# Substitutions in a minibinder for head decoration protein

The target is head decoration protein.

Target sequence: MTTAFPPKDPAAVLDYQVDWSAWLAEGETINEGAVAIAAPGLTVNPAGKTTAVSGGKVTFWLGGGVAETFCDVSCQVTTSAGRTDRRTIPLRVAARSIT

Starting binder sequence: SMKEEILKFLEKYLGFGEKDKELFEFVYGREGKKLLSLFRKWLEAPEDEKNEVLLEMMTFLHRMWKQFKKEKAA

Co-folded model of the target and the binder:
């Protein structure tokens, strides 16, 4: 189940999640050490943040970005069954002018 | 007008602002039917499906933005 990410302010450091639960077979788990996050134009896991796996969900942090751009956020996983797949989700970077 | 409603939607949900007017005009002029189709799909979608449609819209807009940048640089 893949949903849109909300727009990100360049100054924000926020956690993002990709939910693999529907893709995983019963009993299949994501190997935490084999998760790869790529987001050209953004900072992945700034300031000591780390990628985490809980259940079928992968959580990671993004910072930075250039306002009025779009970035591709890529999450690649390898599972306990040796399956590897990758999802790429667009992220809008926009200055947030009002709280 | 429908064009104005789409722009308000893009501003509210996808972070469009004053600096995106040229991009919006490019998208509306080049692929206005697709933009309208996705906007109507979002309006009509059940609440629990609206974020999937937002993902379709974001994917479309990202592709159009890449094209816009390429043509602006030429």
């Amino acid at each position: 189940m893949t949903t849109a990410f909300p727009p990100k302010d360049p100054a924000a450091v926020l956690d993002y999640q990709v939910d693999w639960s529907a893709w995983l077979a019963e009993g299949e788990t994501i190997n935490e050490g084999a998760v790869a996050i790529a987001a050209p134009g953004l900072t992945v896991n700034p300031a000591g943040k780390t990628t985490a796996v809980s259940g079928g969900k992968v959580t990671f942090w993004l910072g930075g970005g250039v306002a009025e751009t779009f970035c591709d956020v890529s999450c690649q996983v390898t599972t306990s069954a040796g399956r590897t797949d990758r999802r790429t989700i667009p992220l809008r970077v926009a200055a947030r002018s009002i709280t | 007008s429908m064009k104005e409603e789409i722009l308000k939607f893009l501003e509210k949900y996808l972070g469009f602002g004053e600096k995106d007017k040229e991009l919006f005009e490019f998208v509306y002029g080049r692929e206005g039917k697709k933009l309208l189709s996705l906007f109507r799909k979002w309006l009509e979608a059940p609440e629990d499906e609206k974020n999937e449609v937002l993902l379709e819209m974001m994917t479309f807009l990202h592709r159009m933005w890449k094209q816009f940048k390429k043509e602006k640089a030429a």

All structures and binding outcomes here are computed predictions, not measurements.

## 1. H62->S/W65->F

In binder helix 4, H62 packs against target F70, C71, D72 and P90 and hydrogen-bonds to D72, while W65 rests on target T69 and F70. The pair is predicted to make the binder bind worse. No reliable bound pose emerges. Shrinking both side chains may leave target F70 poorly covered, though their effects cannot be separated.

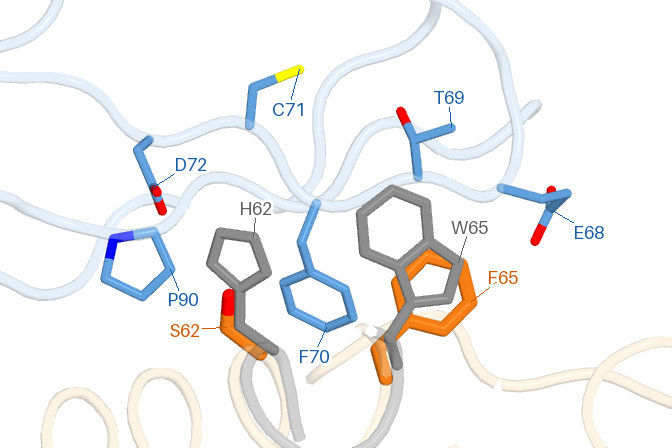
H62->S/W65->F near target T69, F70, D72 and P90, with old side chains gray, new ones orange and target residues blue. Here and below, any dashes link polar atoms that lie close in one sampled model; the text goes by what most predictions agree on, which may be fewer bonds.

## 2. F16->E

Binder loop residue F16 grazes target F70 and R92. The variant is expected to be less able to bind. Its placement on the target is uncertain. Glutamate could in principle pair with target R92, but the aromatic ring may matter more, perhaps by supporting the loop.

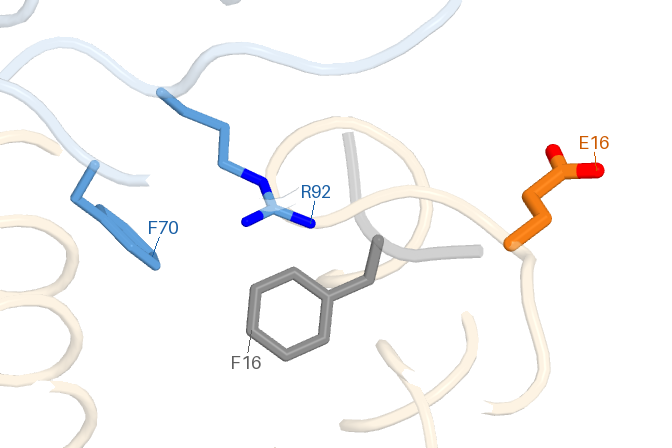
F16->E, overlaid on the earlier pose, near target F70 and R92.

## 3. E25->D/H62->S

E25 in binder helix 2 has no lasting target contact, while H62 lies against target F70, C71, D72 and P90. For this variant, the modelled interface binds worse. It has no dependable pose. Losing histidine's packing and hydrogen bond without compensation seems the likelier cause.

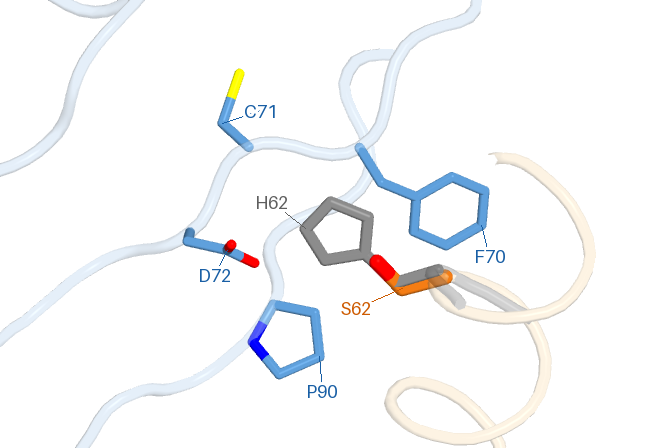
H62->S near target F70, C71, D72 and P90.

## 4. L55->F/T59->V

In binder helix 4, L55 contacts target T2, T3, A4 and P90, and T59 just reaches P90. When introduced together, the substitutions improve predicted binding, and both enter the best design so far.

F55 keeps leucine's partners and adds target I89, and V59 settles against P90, although the backbone hydrogen bond from binder L14 to target R92 disappears. Fuller coverage of this nonpolar patch plausibly explains the gain.

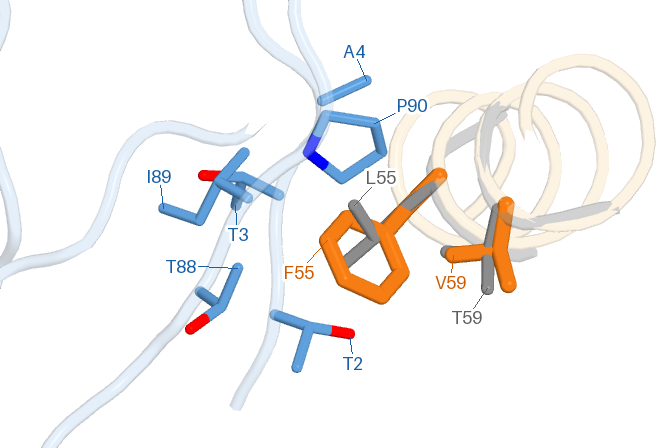
L55->F/T59->V near target T3, A4, I89 and P90.

## 5. N51->I/M58->G

The next pair is also in binder helix 4, where N51 brushes target T3 and A4, and M58 packs against target F70, P90, L91 and R92. It hurts predicted binding badly. No convincing complex forms. Glycine removes a central side chain and tends to destabilize helices, making it the likelier cause, though it is not tested alone.

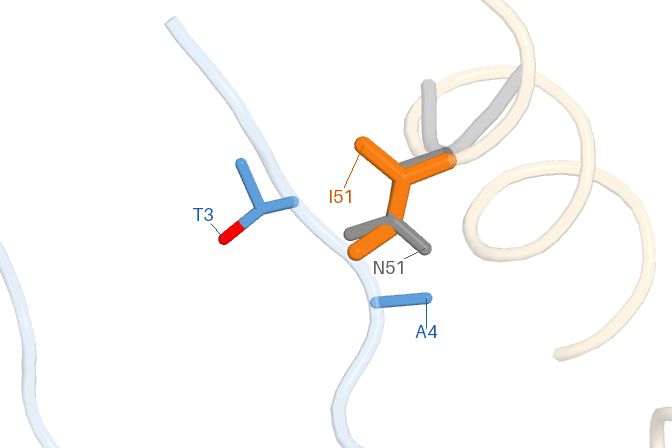
N51->I, overlaid on the earlier pose, near target T3 and A4.

## 6. D20->R

Binder loop residue D20 forms a salt bridge with target R92 and sits near the like-charged target E68. The substitution is predicted to make binding far worse. The binder finds no reliable pose. Arginine presumably turns attraction to R92 into repulsion, outweighing any benefit near E68.

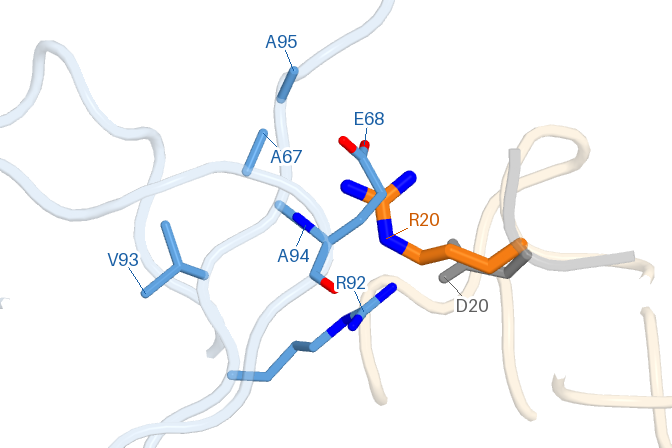
D20->R, overlaid on the earlier pose, near target E68, R92 and A94.

## 7. K21->L/N51->D

K21 in binder helix 2 makes no persistent target contact, and N51 in helix 4 lightly touches target T3 and A4. The variant is expected to leave the binder less able to bind.

L21 stays off the target, and D51 packs against T3. Binder L14 regains its hydrogen bond to target R92, while binder V59 loses its packing on target P90. These mixed changes do not clearly explain the decline.

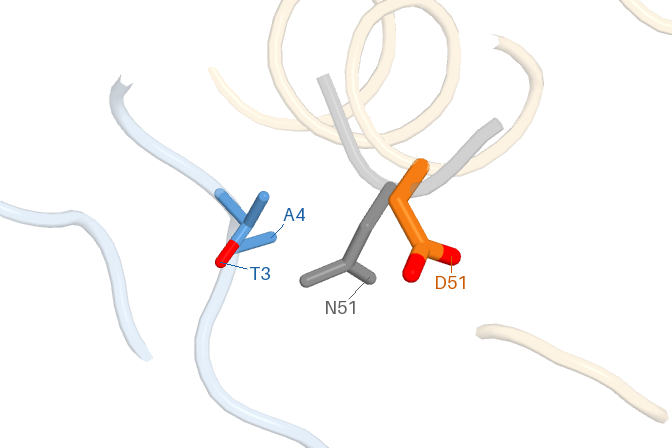
N51->D near target T3 and A4.

## 8. G17->S

Binder loop residue G17 has no consistent contact with the target. With serine here, the modelled interface binds better, and S17 joins the best design so far. It only grazes target E68, so contacts explain little. Serine is less flexible than glycine and may steady the loop that carries binder D20.

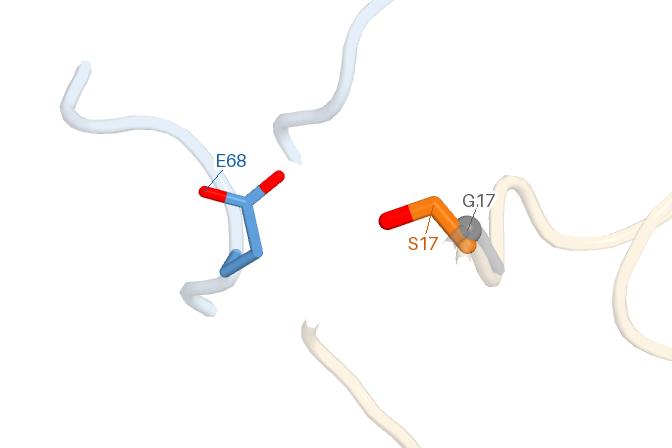
G17->S near target E68.

## 9. G15->Q/V59->T

Binder loop residue G15 skims target P7, R92 and A94, and V59 in helix 4 rests on target P90. Together, the substitutions impair predicted binding.

Q15 packs against target P7 and A94 and makes a backbone hydrogen bond to R92. Binder F16 gains packing on target F70, while T59 scarcely reaches P90. The added contacts do not account for the loss; the loop may need glycine's backbone freedom at position 15.

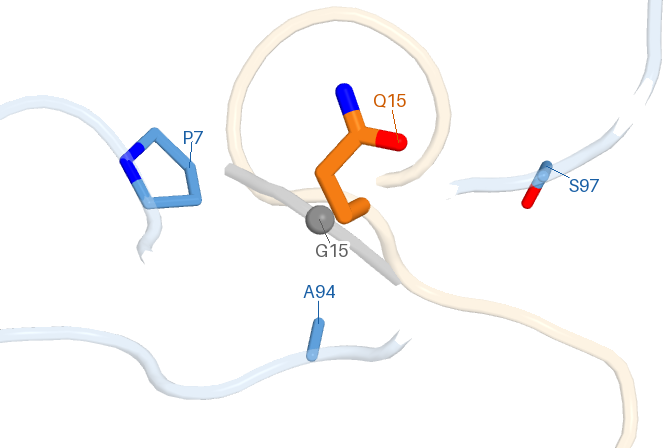
G15->Q near target P7, A94 and S97.

## 10. E11->Y/D20->H

Consider E11, in binder helix 1 without a stable target contact, and D20, the loop's salt-bridge partner for target R92. Replacing them hurts predicted binding severely. The pose is unresolved. Histidine lacks aspartate's negative charge, so a lost salt bridge is the likely cause, though Y11 may contribute.

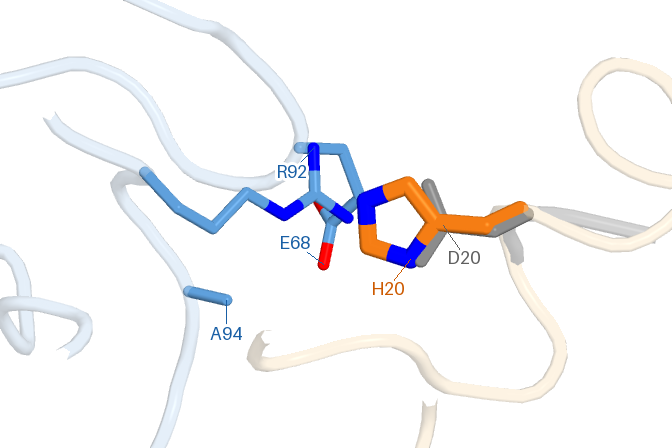
D20->H, overlaid on the earlier pose, near target E68, R92 and A94.

## 11. M58->Q/H62->S

In binder helix 4, M58 contacts target F70, P90, L91 and R92. One turn along, H62 contacts target F70, C71 and D72, hydrogen-bonding to the last. The pair is predicted to make the binder bind better, and both pass into the best design so far.

Q58 hydrogen-bonds to the backbone of target F5 and still packs against P90, while S62 retains contact with F70. Serine also appears in the weaker variants 1 and 3, so its effect seems to depend on its surroundings. Glutamine's amide may supply an anchor that makes histidine's hydrogen bond dispensable, but neither substitution is isolated.

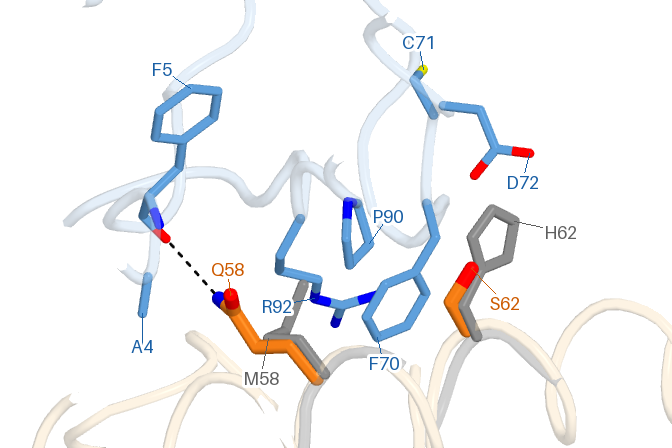
M58->Q/H62->S near target F5, F70, D72 and P90.

## 12. G15->Q/W65->F

Binder loop residue G15 lightly touches target P7, R92 and A94, and W65 in helix 4 covers target T69 and F70. The variant is expected to be far less able to bind.

Q15 packs against target P7, and F65 keeps T69 but loses F70. The smaller ring may be unable to span both. Each substitution also occurs in an earlier weaker pair, so either or both could be responsible.

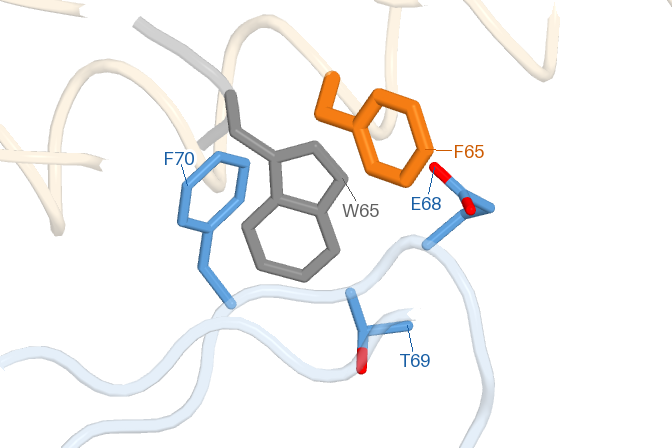
W65->F near target E68, T69 and F70.

## 13. V59->T

V59 in binder helix 4 sits against target P90. For this reversion, the modelled interface binds about the same, and V59 stays. T59 makes only glancing contact with P90, so that packing appears dispensable here. This points to F55 as the main benefit in variant 4 and Q15 as the main cost in variant 9, although the background has since changed.

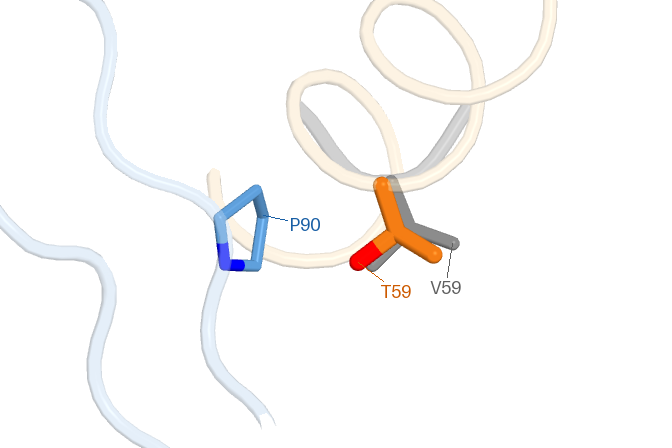
V59->T near target P90.

## 14. E25->D

E25 in binder helix 2 has no sustained target contact. Introduced alone, the substitution has little effect on predicted binding and is not kept. D25 preserves the charge and also stays off the target, which supports H62->S as the liability in variant 3.

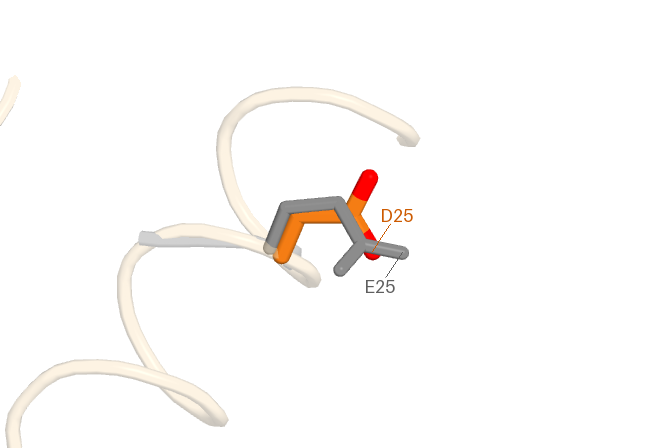
E25->D, with no target residue close enough to draw.

## 15. E18->D

Next is E18, a binder loop residue with no regular partner on the target. Shortening it leaves predicted binding essentially unchanged, and E18 stays. D18 finds no partner either, and the conserved charge probably leaves the loop undisturbed.

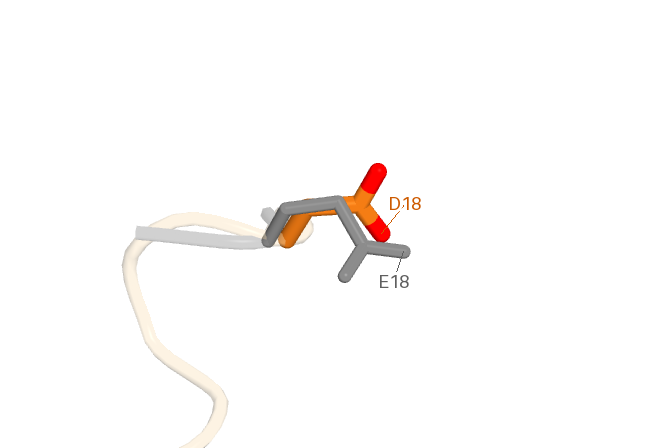
E18->D, with no target residue close enough to draw.

## 16. Q58->L/W65->Q

In binder helix 4, Q58 hydrogen-bonds to the target F5 backbone and touches P90, while W65 lies on target T69 and F70. The pair is predicted to make binding much worse.

L58 packs against target A4, F70 and P90 but loses the bond to F5. Q65 touches target F70 and hydrogen-bonds to the backbone of E68 and F70. These new bonds may not repay the cost of shedding water, let alone replace both the broad tryptophan ring and the F5 anchor.

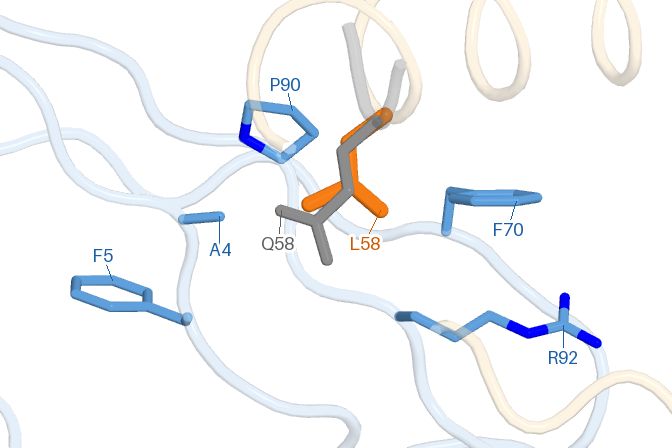
Q58->L near target A4, F5, F70 and P90.

## 17. R63->K

R63 lies in binder helix 4 but does not consistently reach the target. The variant is expected to be about as able to bind, and R63 stays. K63 likewise remains off the interface, probably why the swap is tolerated. Binder G15 gains a backbone hydrogen bond to target R92 without evident benefit.

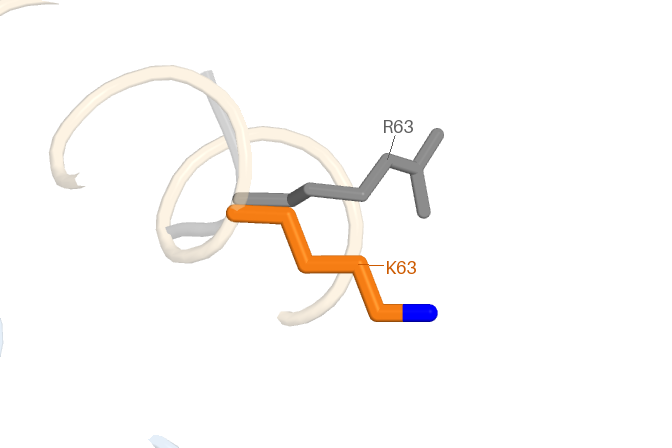
R63->K, with no target residue close enough to draw.

## 18. D20->L/Q58->D

Binder loop residue D20 pairs with target R92, and Q58 in helix 4 engages target P90 and the F5 backbone. For this variant, the modelled interface binds far worse. No trustworthy pose results. Leucine cannot form the salt bridge, and aspartate is shorter than glutamine and would bring a charge beside nonpolar target residues. Either could explain the loss.

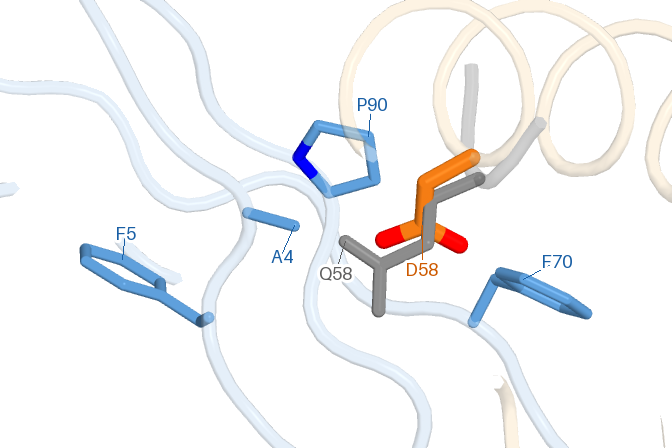
Q58->D near target A4, F5, F70 and P90.

## 19. K19->N

Binder loop residue K19 leans on target E68. The substitution has no appreciable effect on predicted binding and is not carried forward. N19 makes the same contact, suggesting that a positive charge is unnecessary here.

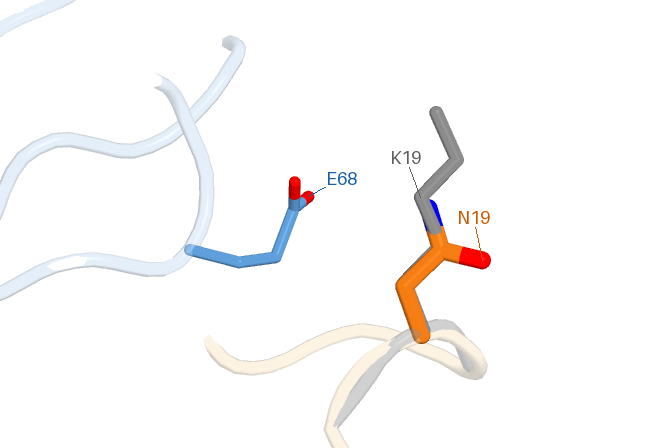
K19->N near target E68.

## The best design and what the target favors

The best design overall is variant 11, carrying G17->S/L55->F/M58->Q/T59->V/H62->S. It is predicted to bind far better than the starting design, with a confidently modelled interface.

Final binder sequence: SMKEEILKFLEKYLGFSEKDKELFEFVYGREGKKLLSLFRKWLEAPEDEKNEVLFEMQVFLSRMWKQFKKEKAA

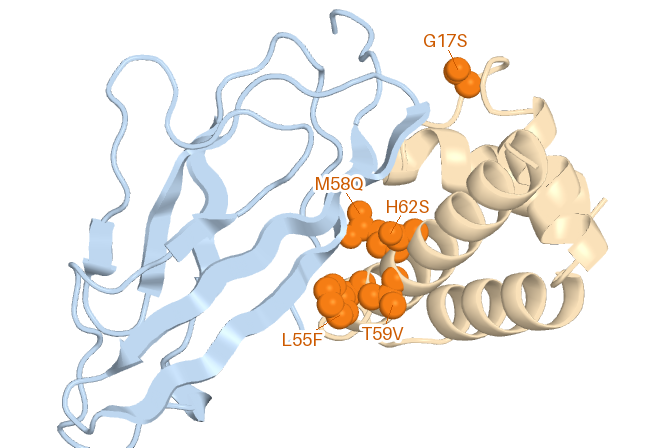
The final complex, with the target pale blue, the binder pale orange and side chains that differ from the start as orange spheres.

The predictions favor a binder whose helix 4 lays large aromatic side chains on the target's strands: F55 on target I89 and P90, reaching also to T3 and A4, and W65 on target T69 and F70. Between them, they favor Q58, hydrogen-bonded to the target F5 backbone, together with a small S62. Binder L54 on target A4, L61 on target F70 and the K66 salt bridge to target D72 complete this face, though none is varied.

In the binder loop, the predictions favor an acidic D20 facing target R92, serine at 17, phenylalanine over glutamate at 16 and probably glycine at 15. Binder positions 18, 19, 25, 59 and 63 tolerate the mild substitutions tried.

The clearest thing to avoid is removing the negative charge at binder position 20. On evidence from paired substitutions only, the predictions also disfavor shrinking W65, placing glycine, leucine or aspartate at 58, and introducing S62 without the other retained substitutions.